Substitutions in a minibinder against an avidin family protein

The target is an avidin family protein from Nitrosomonas.

Target sequence: MSTDFTNWQIFQSNEDVLIIHSTLNGDQLTGTVVTDDEELVGQLNGSVTGTGFGSIADFKIFWDDGSVGSYLGTLDHDIRLVGITFSVDDPVTQETFVSS

Starting minibinder sequence: QSYYDLDGIEKVYIVLNGREMVLDSSQLDVILYDLFGDEAEEAIKNAKDKDEKEAAIIELLSEYFEQVRVELKN

Co-folded model of the target and the binder:
């Protein structure tokens, strides 16, 4: 299933799963995020430059507990977002992620 | 789990949207698989030495990333 940036999920290498409801208006990506266990809610803000294969997504999730996750990725040929994420408070501890 | 033979690769440095990321071999393995799946296997498997493997990784990742640099193991 390709990422359409409306209703999508992120799967992280630490097994975290995020459920995202967002809107892409021009390059601006905004939305709400909830963890799949519903324990944490956040607000997504950032950008997607381009459409389709090779587009770049660069966004943050501002979680209600005050933590901030940074996400940087690219759309592959199957229009899945693939990249790296980290908490801004601990940038050396990186996880990979892929969208669904 | 390991999808590719990345022996000889220490780290990869990539730039995306002006930001540099550093991938160790396990992160590189997952990123290559997510981006290319089985398509990367032939290029990496058929590399005859570390230099050819480096060139294959750079060629593959350069489709998606602004800059790619590989750090080889000694």
């Amino acid at each position: 299933m390709s990422t359409d940036f409306t209703n999508w999920q992120i799967f992280q290498s630490n097994e975290d799963v995020l459920i995202i409801h967002s809107t892409l208006n021009g390059d601006q990506l905004t939305g709400t995020v909830v963890t799949d266990d519903e324990e944490l809610v956040g607000q997504l803000n950032g950008s997607v430059t381009g459409t389709g294969f090779g587009s770049i997504a660069d966004f943050k999730i501002f979680w209600d507990d005050g933590s901030v996750g940074s996400y940087l990725g690219t759309l592959d040929h199957d229009i899945r977002l693939v990249g790296i994420t980290f908490s801004v408070d601990d940038p050396v501890t990186q996880e990979t992620f892929v969208s669904s | 789990q390991s999808y590719y033979d990345l022996d000889g690769i220490e780290k990869v440095y990539i730039v995306l949207n002006g930001r540099e990321m550093v991938l160790d071999s396990s992160q590189l393995d997952v990123i290559l698989y997510d981006l290319f799946g089985d398509e990367a296997e032939e290029a990496i498997k058929n590399a005859k030495d570390k230099d050819e493997k480096e060139a294959a990784i750079i060629e593959l990742l350069s489709e998606y990333f602004e800059q790619v640099r590989v750090e080889l193991k000694n």

The structures and binding outcomes here are all computed predictions, with no experimental affinity measurements behind them.

Problem. A candidate changes R to V at position 19, in the binder's second strand. How does it compare with the start?

Solution. The calculation strongly disfavors it. R19 forms a salt bridge with target D58, hydrogen-bonds to target S70 and lies against target L72. Valine can make neither polar link, which may be why no reliable binding arrangement emerges. The start remains the working design.

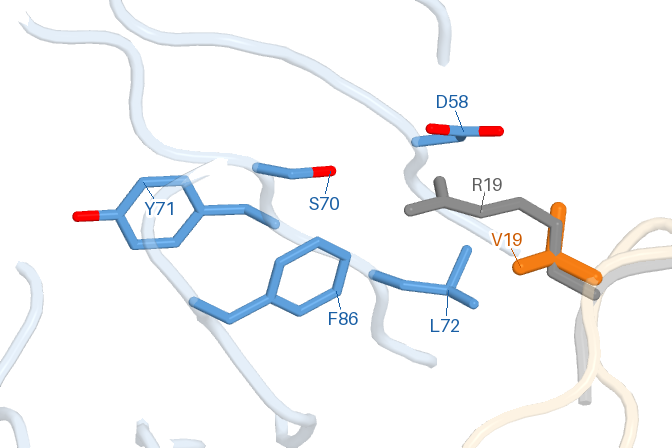
R to V at position 19, with the old side chain in gray, the new one in orange, and target residues including D58, S70 and L72 in blue. Each close-up shows one of several predicted models, with close polar atoms joined by dashes; the text follows the consensus of the predictions, so the two can differ.

Problem. What follows from L to D at position 16, in the first strand, together with E to R at position 63, in the third helix?

Solution. The pair is heavily disfavored, and the binder's placement becomes uncertain. L16 rests on target I56, L72 and G73, a largely nonpolar patch where aspartate is probably costly to bury. E63 touches target F53 and hydrogen-bonds to target H77, which a charge reversal could upset. Either substitution might be responsible.

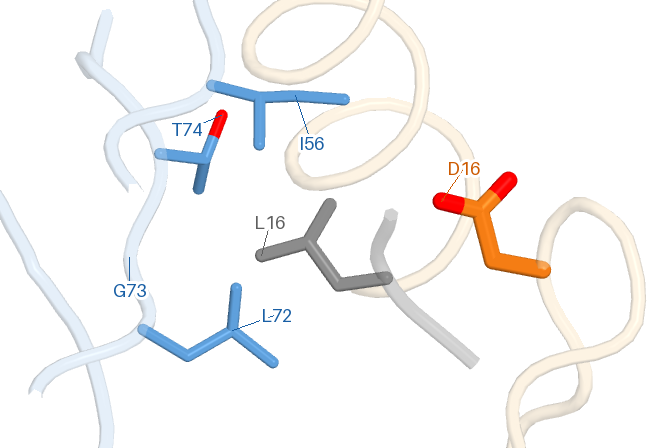
L to D at position 16, overlaid on the earlier design's pose, near target I56, L72 and G73.

Problem. How does the binder fare with D to S at position 34, in the first helix, and Y to F at position 64, in the third?

Solution. It is disfavored by a wide margin. D34 touches target V82 and makes a backbone hydrogen bond with target R80. Y64 sits against target F53, T74 and D76 and hydrogen-bonds to the backbone of target H77. The candidate gives up a negative charge and the tyrosine hydroxyl at once, and yields no dependable complex to show which matters.

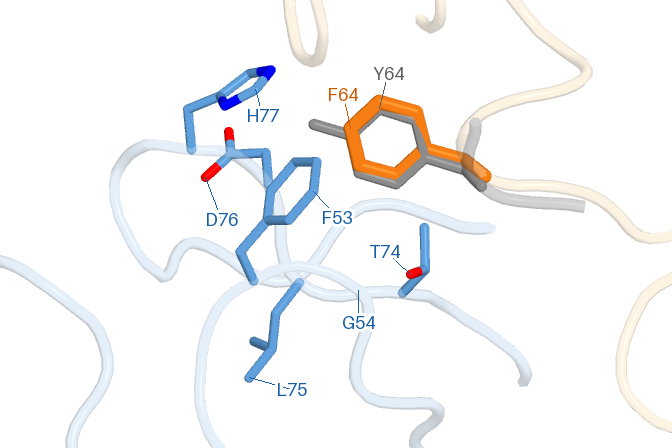
Y to F at position 64, among target F53, T74, D76 and H77.

Problem. Suppose the only substitution is D to E at position 34. Does one extra methylene group matter?

Solution. Yes, the calculation favors it. E34 forms a salt bridge with target R80 in place of the backbone hydrogen bond, keeps target V82 and adds target V98. The longer side chain apparently brings the same charge within reach of the arginine. This candidate becomes the working design.

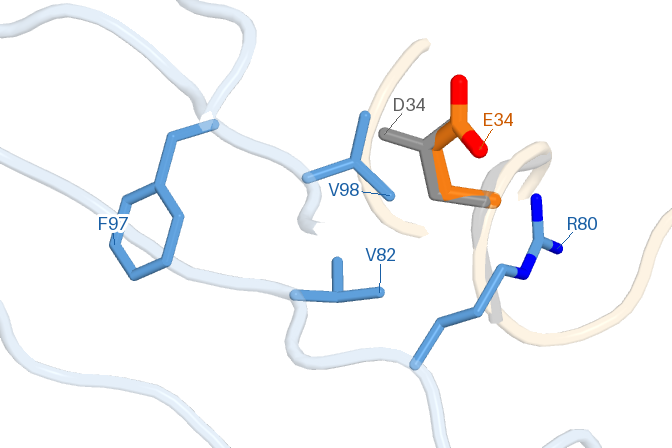
D to E at position 34, beside target R80, V82 and V98.

Problem. What is the effect of exchanging isomers, L to I at position 16?

Solution. The exchange is strongly disfavored. Leucine reaches target I56, L72 and G73, whereas isoleucine retains only L72. Both are hydrophobic and equal in size, so shape is the likely cause: branching next to the backbone seems to fit this patch poorly.

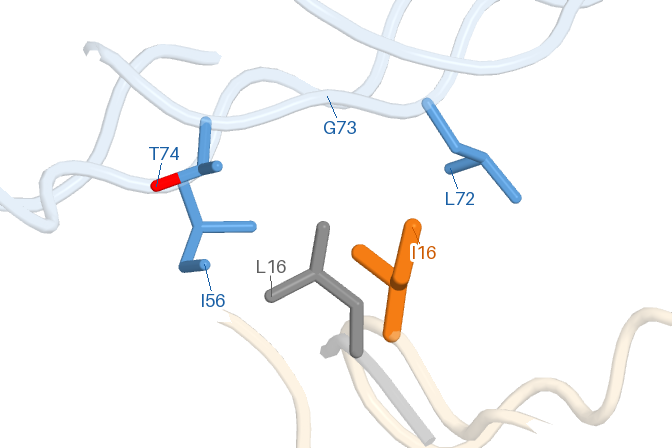
L to I at position 16, facing target I56, L72 and G73.

Problem. A candidate combines M to I at position 21, in the second strand, with Y to F at position 64. How does it rank?

Solution. It is strongly favored, and both substitutions join E34 in the working design. I21 covers target L72 and I84 as methionine did, with a stiffer side chain that generally suits strands. F64 keeps target T74 and D76, loses target F53 and the hydrogen bond to H77, and settles against target G54 and H77. Binder L23 also eases away from target I84. Better packing is plausible, but neither substitution can take the credit alone. F64 also appeared in the disfavored candidate with S34, so the accompanying residues evidently matter.

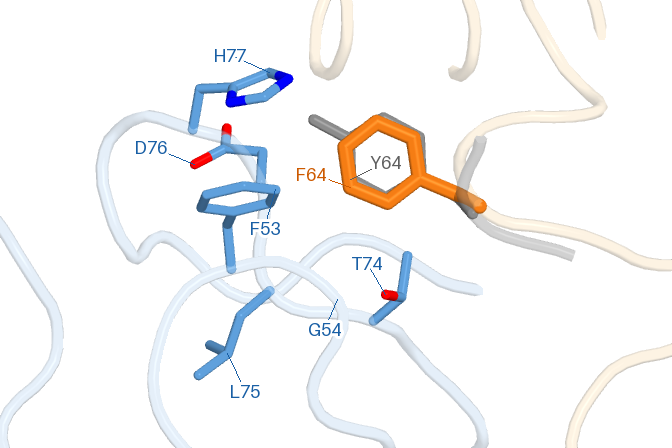
Y to F at position 64, with target G54, T74, D76 and H77.

Problem. On this background, what does R to L at position 19 do?

Solution. It is sharply disfavored. Leucine still touches target L72, but the links to target D58 and S70 disappear, suggesting that nonpolar contact is insufficient here. Elsewhere, binder F64 gains target F53, while binder Q27 loses a hydrogen bond that the working design makes to target Q94.

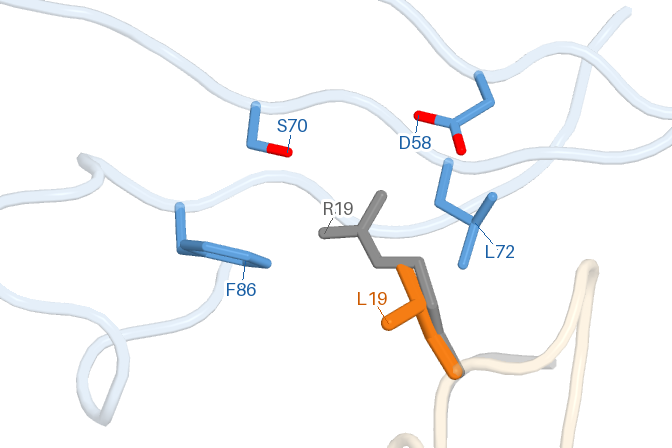
R to L at position 19, near target D58, S70 and L72.

Problem. How is L to E at position 23, in the second strand, received?

Solution. The calculation heavily disfavors it and cannot place the binder with confidence. L23 only grazes target I84 and Q94, so lost contacts explain little. A charge here might disturb the binder's own packing or sit badly beside target I84.

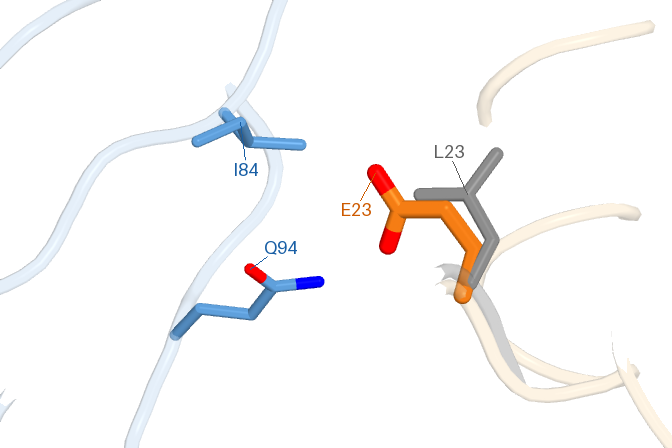
L to E at position 23, superimposed on the earlier design's pose, with target I84 and Q94.

Problem. Consider R to K at position 19 with L to I at position 35, in the first helix. What is the outcome?

Solution. Though conservative, the pair is strongly disfavored. K19 keeps the salt bridge to target D58 and the contact with target L72, but misses target S70. I35, like leucine, touches target D76 and V82. Again, binder Q27 loses a hydrogen bond to target Q94 and binder F64 picks up target F53. The missing hydrogen bonds could matter, as could isoleucine's lower preference for helices.

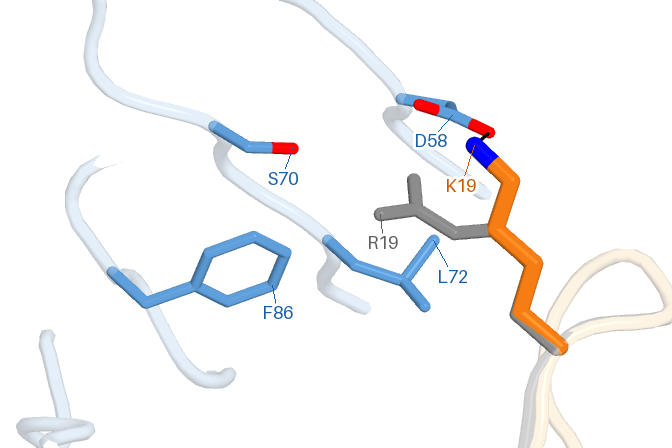
R to K at position 19, opposite target D58, S70 and L72.

Problem. Where does F to L at position 64 leave the design?

Solution. This candidate is disfavored. The ring spans target G54, T74, D76 and H77, while leucine meets target F53 and T74. Neighboring binder E63 also loses its hydrogen bond to target H77. A broad aromatic face seems to fill this site better.

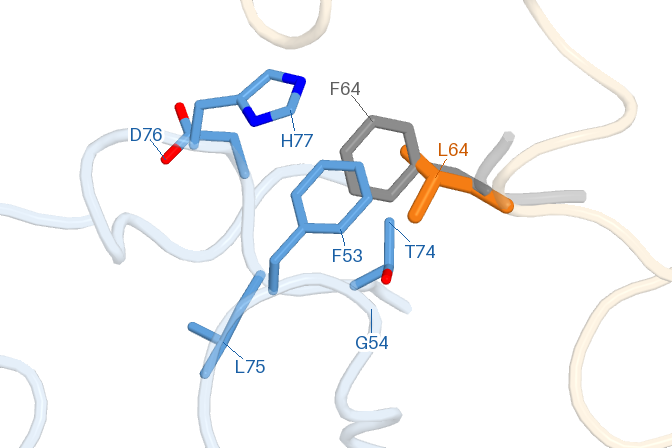
F to L at position 64, surrounded by target F53, G54, T74, D76 and H77.

Problem. What happens with R to F at position 19?

Solution. Phenylalanine is strongly disfavored, leaving no trustworthy model of the complex. It has bulk but cannot reproduce arginine's bonds to target D58 and S70, a shortcoming it shares with valine and leucine and a likely reason for the result.

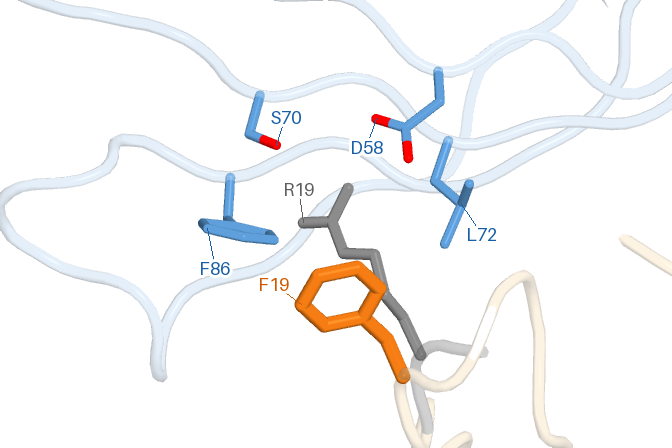
R to F at position 19, placed on the earlier design's pose, with target D58, S70 and L72.

Problem. Does E to N at position 63 alter the ranking?

Solution. Yes, the calculation disfavors it. E63 hydrogen-bonds to target H77, whereas asparagine, perhaps too short, merely brushes target F53. Binder F64 loses target G54 and H77, although binder L23 regains target I84. Positions 63 and 64 appear to support each other.

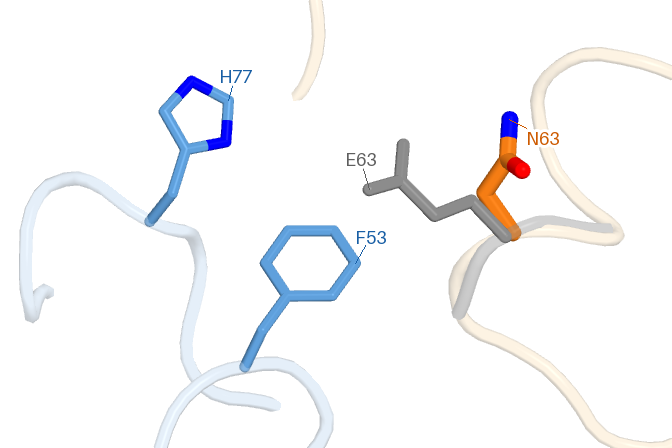
E to N at position 63, next to target F53 and H77.

Problem. A candidate carries V to N at position 22, in the second strand, and L to I at position 35. How does it do?

Solution. It is disfavored by a large margin. N22 preserves the backbone hydrogen bond to target Q94, and I35 still meets target D76 and V82, so their own contacts do not explain the result. Farther off, binder Q27 loses a hydrogen bond to target Q94, and binder F64 trades target G54 for F53. Both candidates containing I35 fare badly, but neither isolates it.

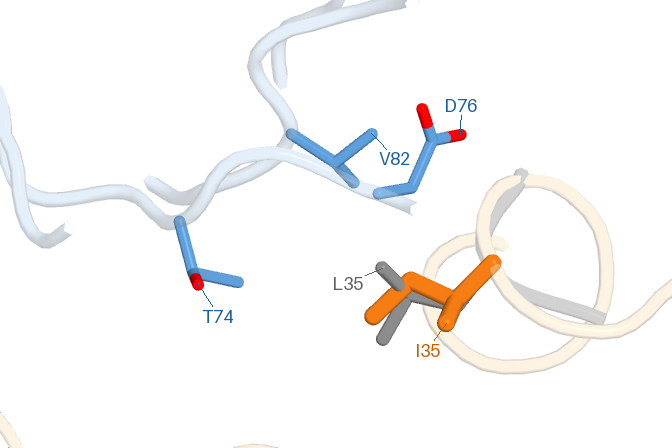
L to I at position 35, alongside target T74, D76 and V82.

Problem. What comes of E to Y at position 34?

Solution. Tyrosine is disfavored. It keeps the contacts with target V82 and V98, but a backbone hydrogen bond replaces the salt bridge to target R80. Together with the aspartate comparison, this points to the salt bridge as glutamate's advantage.

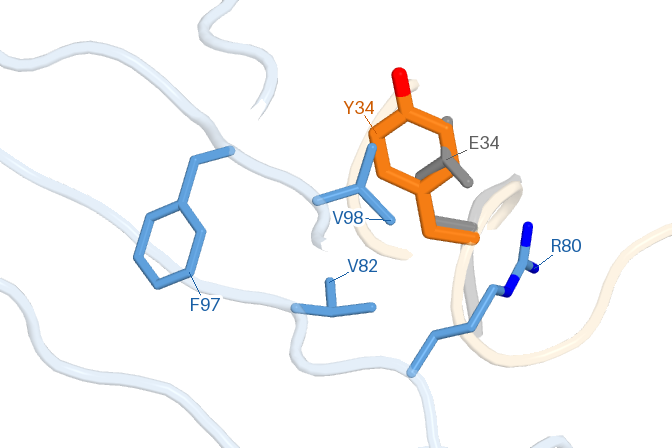
E to Y at position 34, near target R80, V82 and V98.

Problem. How does I to E at position 31, in the first helix, compare with the working design?

Solution. It is heavily disfavored, and the calculation settles on no convincing bound position. I31 lies against target G83 and T96. Glycine has no side chain, so a nonpolar group can approach the target strand closely, whereas a carboxylate would probably lose water there without gaining a countercharge.

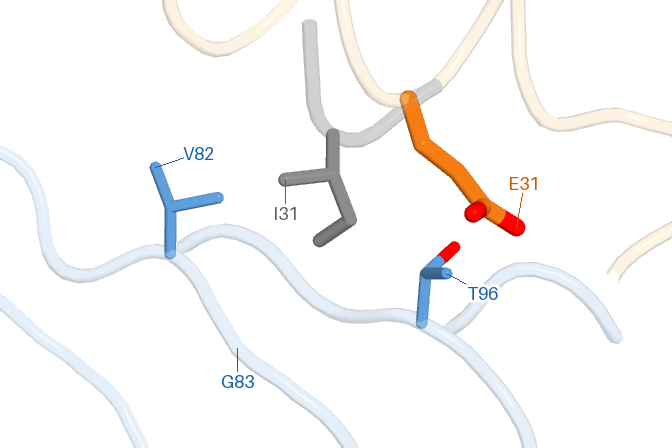
I to E at position 31, overlaid on the earlier design's pose, with target V82, G83 and T96.

Problem. What if the first helix takes both Q to Y at position 27 and I to Q at position 31?

Solution. The calculation strongly disfavors the combination, and its docking is unreliable. Q27 touches target Q94 and T96 and hydrogen-bonds to both the backbone and side chain of that glutamine, an arrangement tyrosine is unlikely to copy. Q31 puts a polar group where isoleucine met target G83. Either change, or both, could account for the drop.

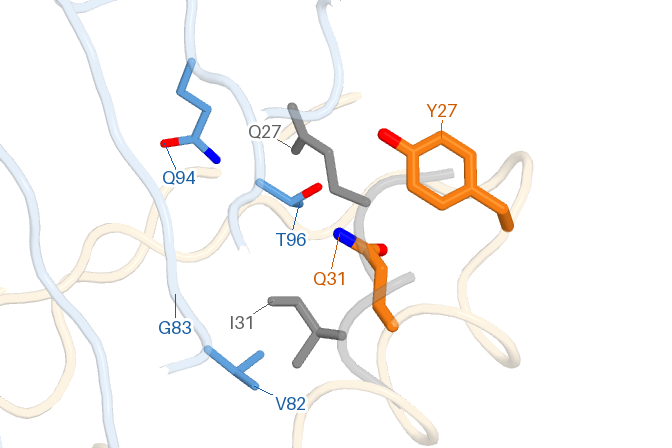
Q to Y at position 27 and I to Q at position 31, set on the earlier design's pose, with target G83, Q94 and T96.

Problem. What results from L to H at position 23 plus E to Q at position 63?

Solution. This pair is sharply disfavored, with no clear binding geometry. Histidine adds polarity where L23 skims target I84 and Q94. Glutamine removes the charge from the binder's partner for target H77, though it could still hydrogen-bond. The earlier result with E23 casts suspicion on position 23, but the effects cannot be separated.

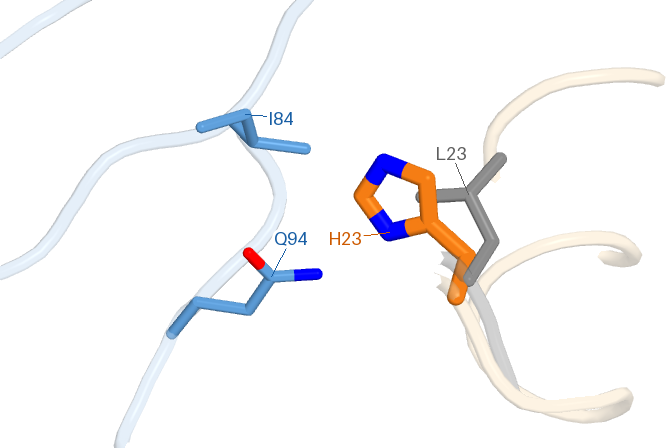
L to H at position 23, superimposed on the earlier design's pose, beside target I84 and Q94.

The best design in the series carries M to I at position 21, D to E at position 34 and Y to F at position 64. The calculation strongly favors it over the start and predicts its interface with confidence.

Final sequence: QSYYDLDGIEKVYIVLNGREIVLDSSQLDVILYELFGDEAEEAIKNAKDKDEKEAAIIELLSEFFEQVRVELKN

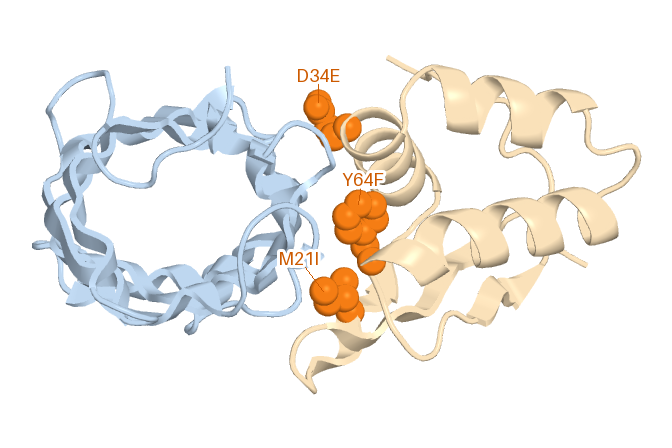
The whole final complex, with the target in pale blue, the binder in pale orange and the side chains that differ from the start as orange spheres.

Against this target, the predictions favor well-fitted nonpolar side chains on the target's strands: binder L16 on target I56, L72 and G73, binder I21 on target L72 and I84, binder I31 on target G83 and T96, and binder L35 on target D76 and V82. Position 64 does better with phenylalanine than leucine beside target T74 and H77. The evidence for I21 and L35 comes only from paired substitutions.

Around this packing, the predictions favor polar side chains with enough reach: arginine at binder position 19 for target D58 and S70, glutamate at 34 for target R80, glutamate at 63 for target H77 and, less certainly, glutamine at 27 for target Q94. They argue against replacing binder R19, putting a negative charge at position 23 or 31, or assuming that isoleucine can stand in for leucine at position 16.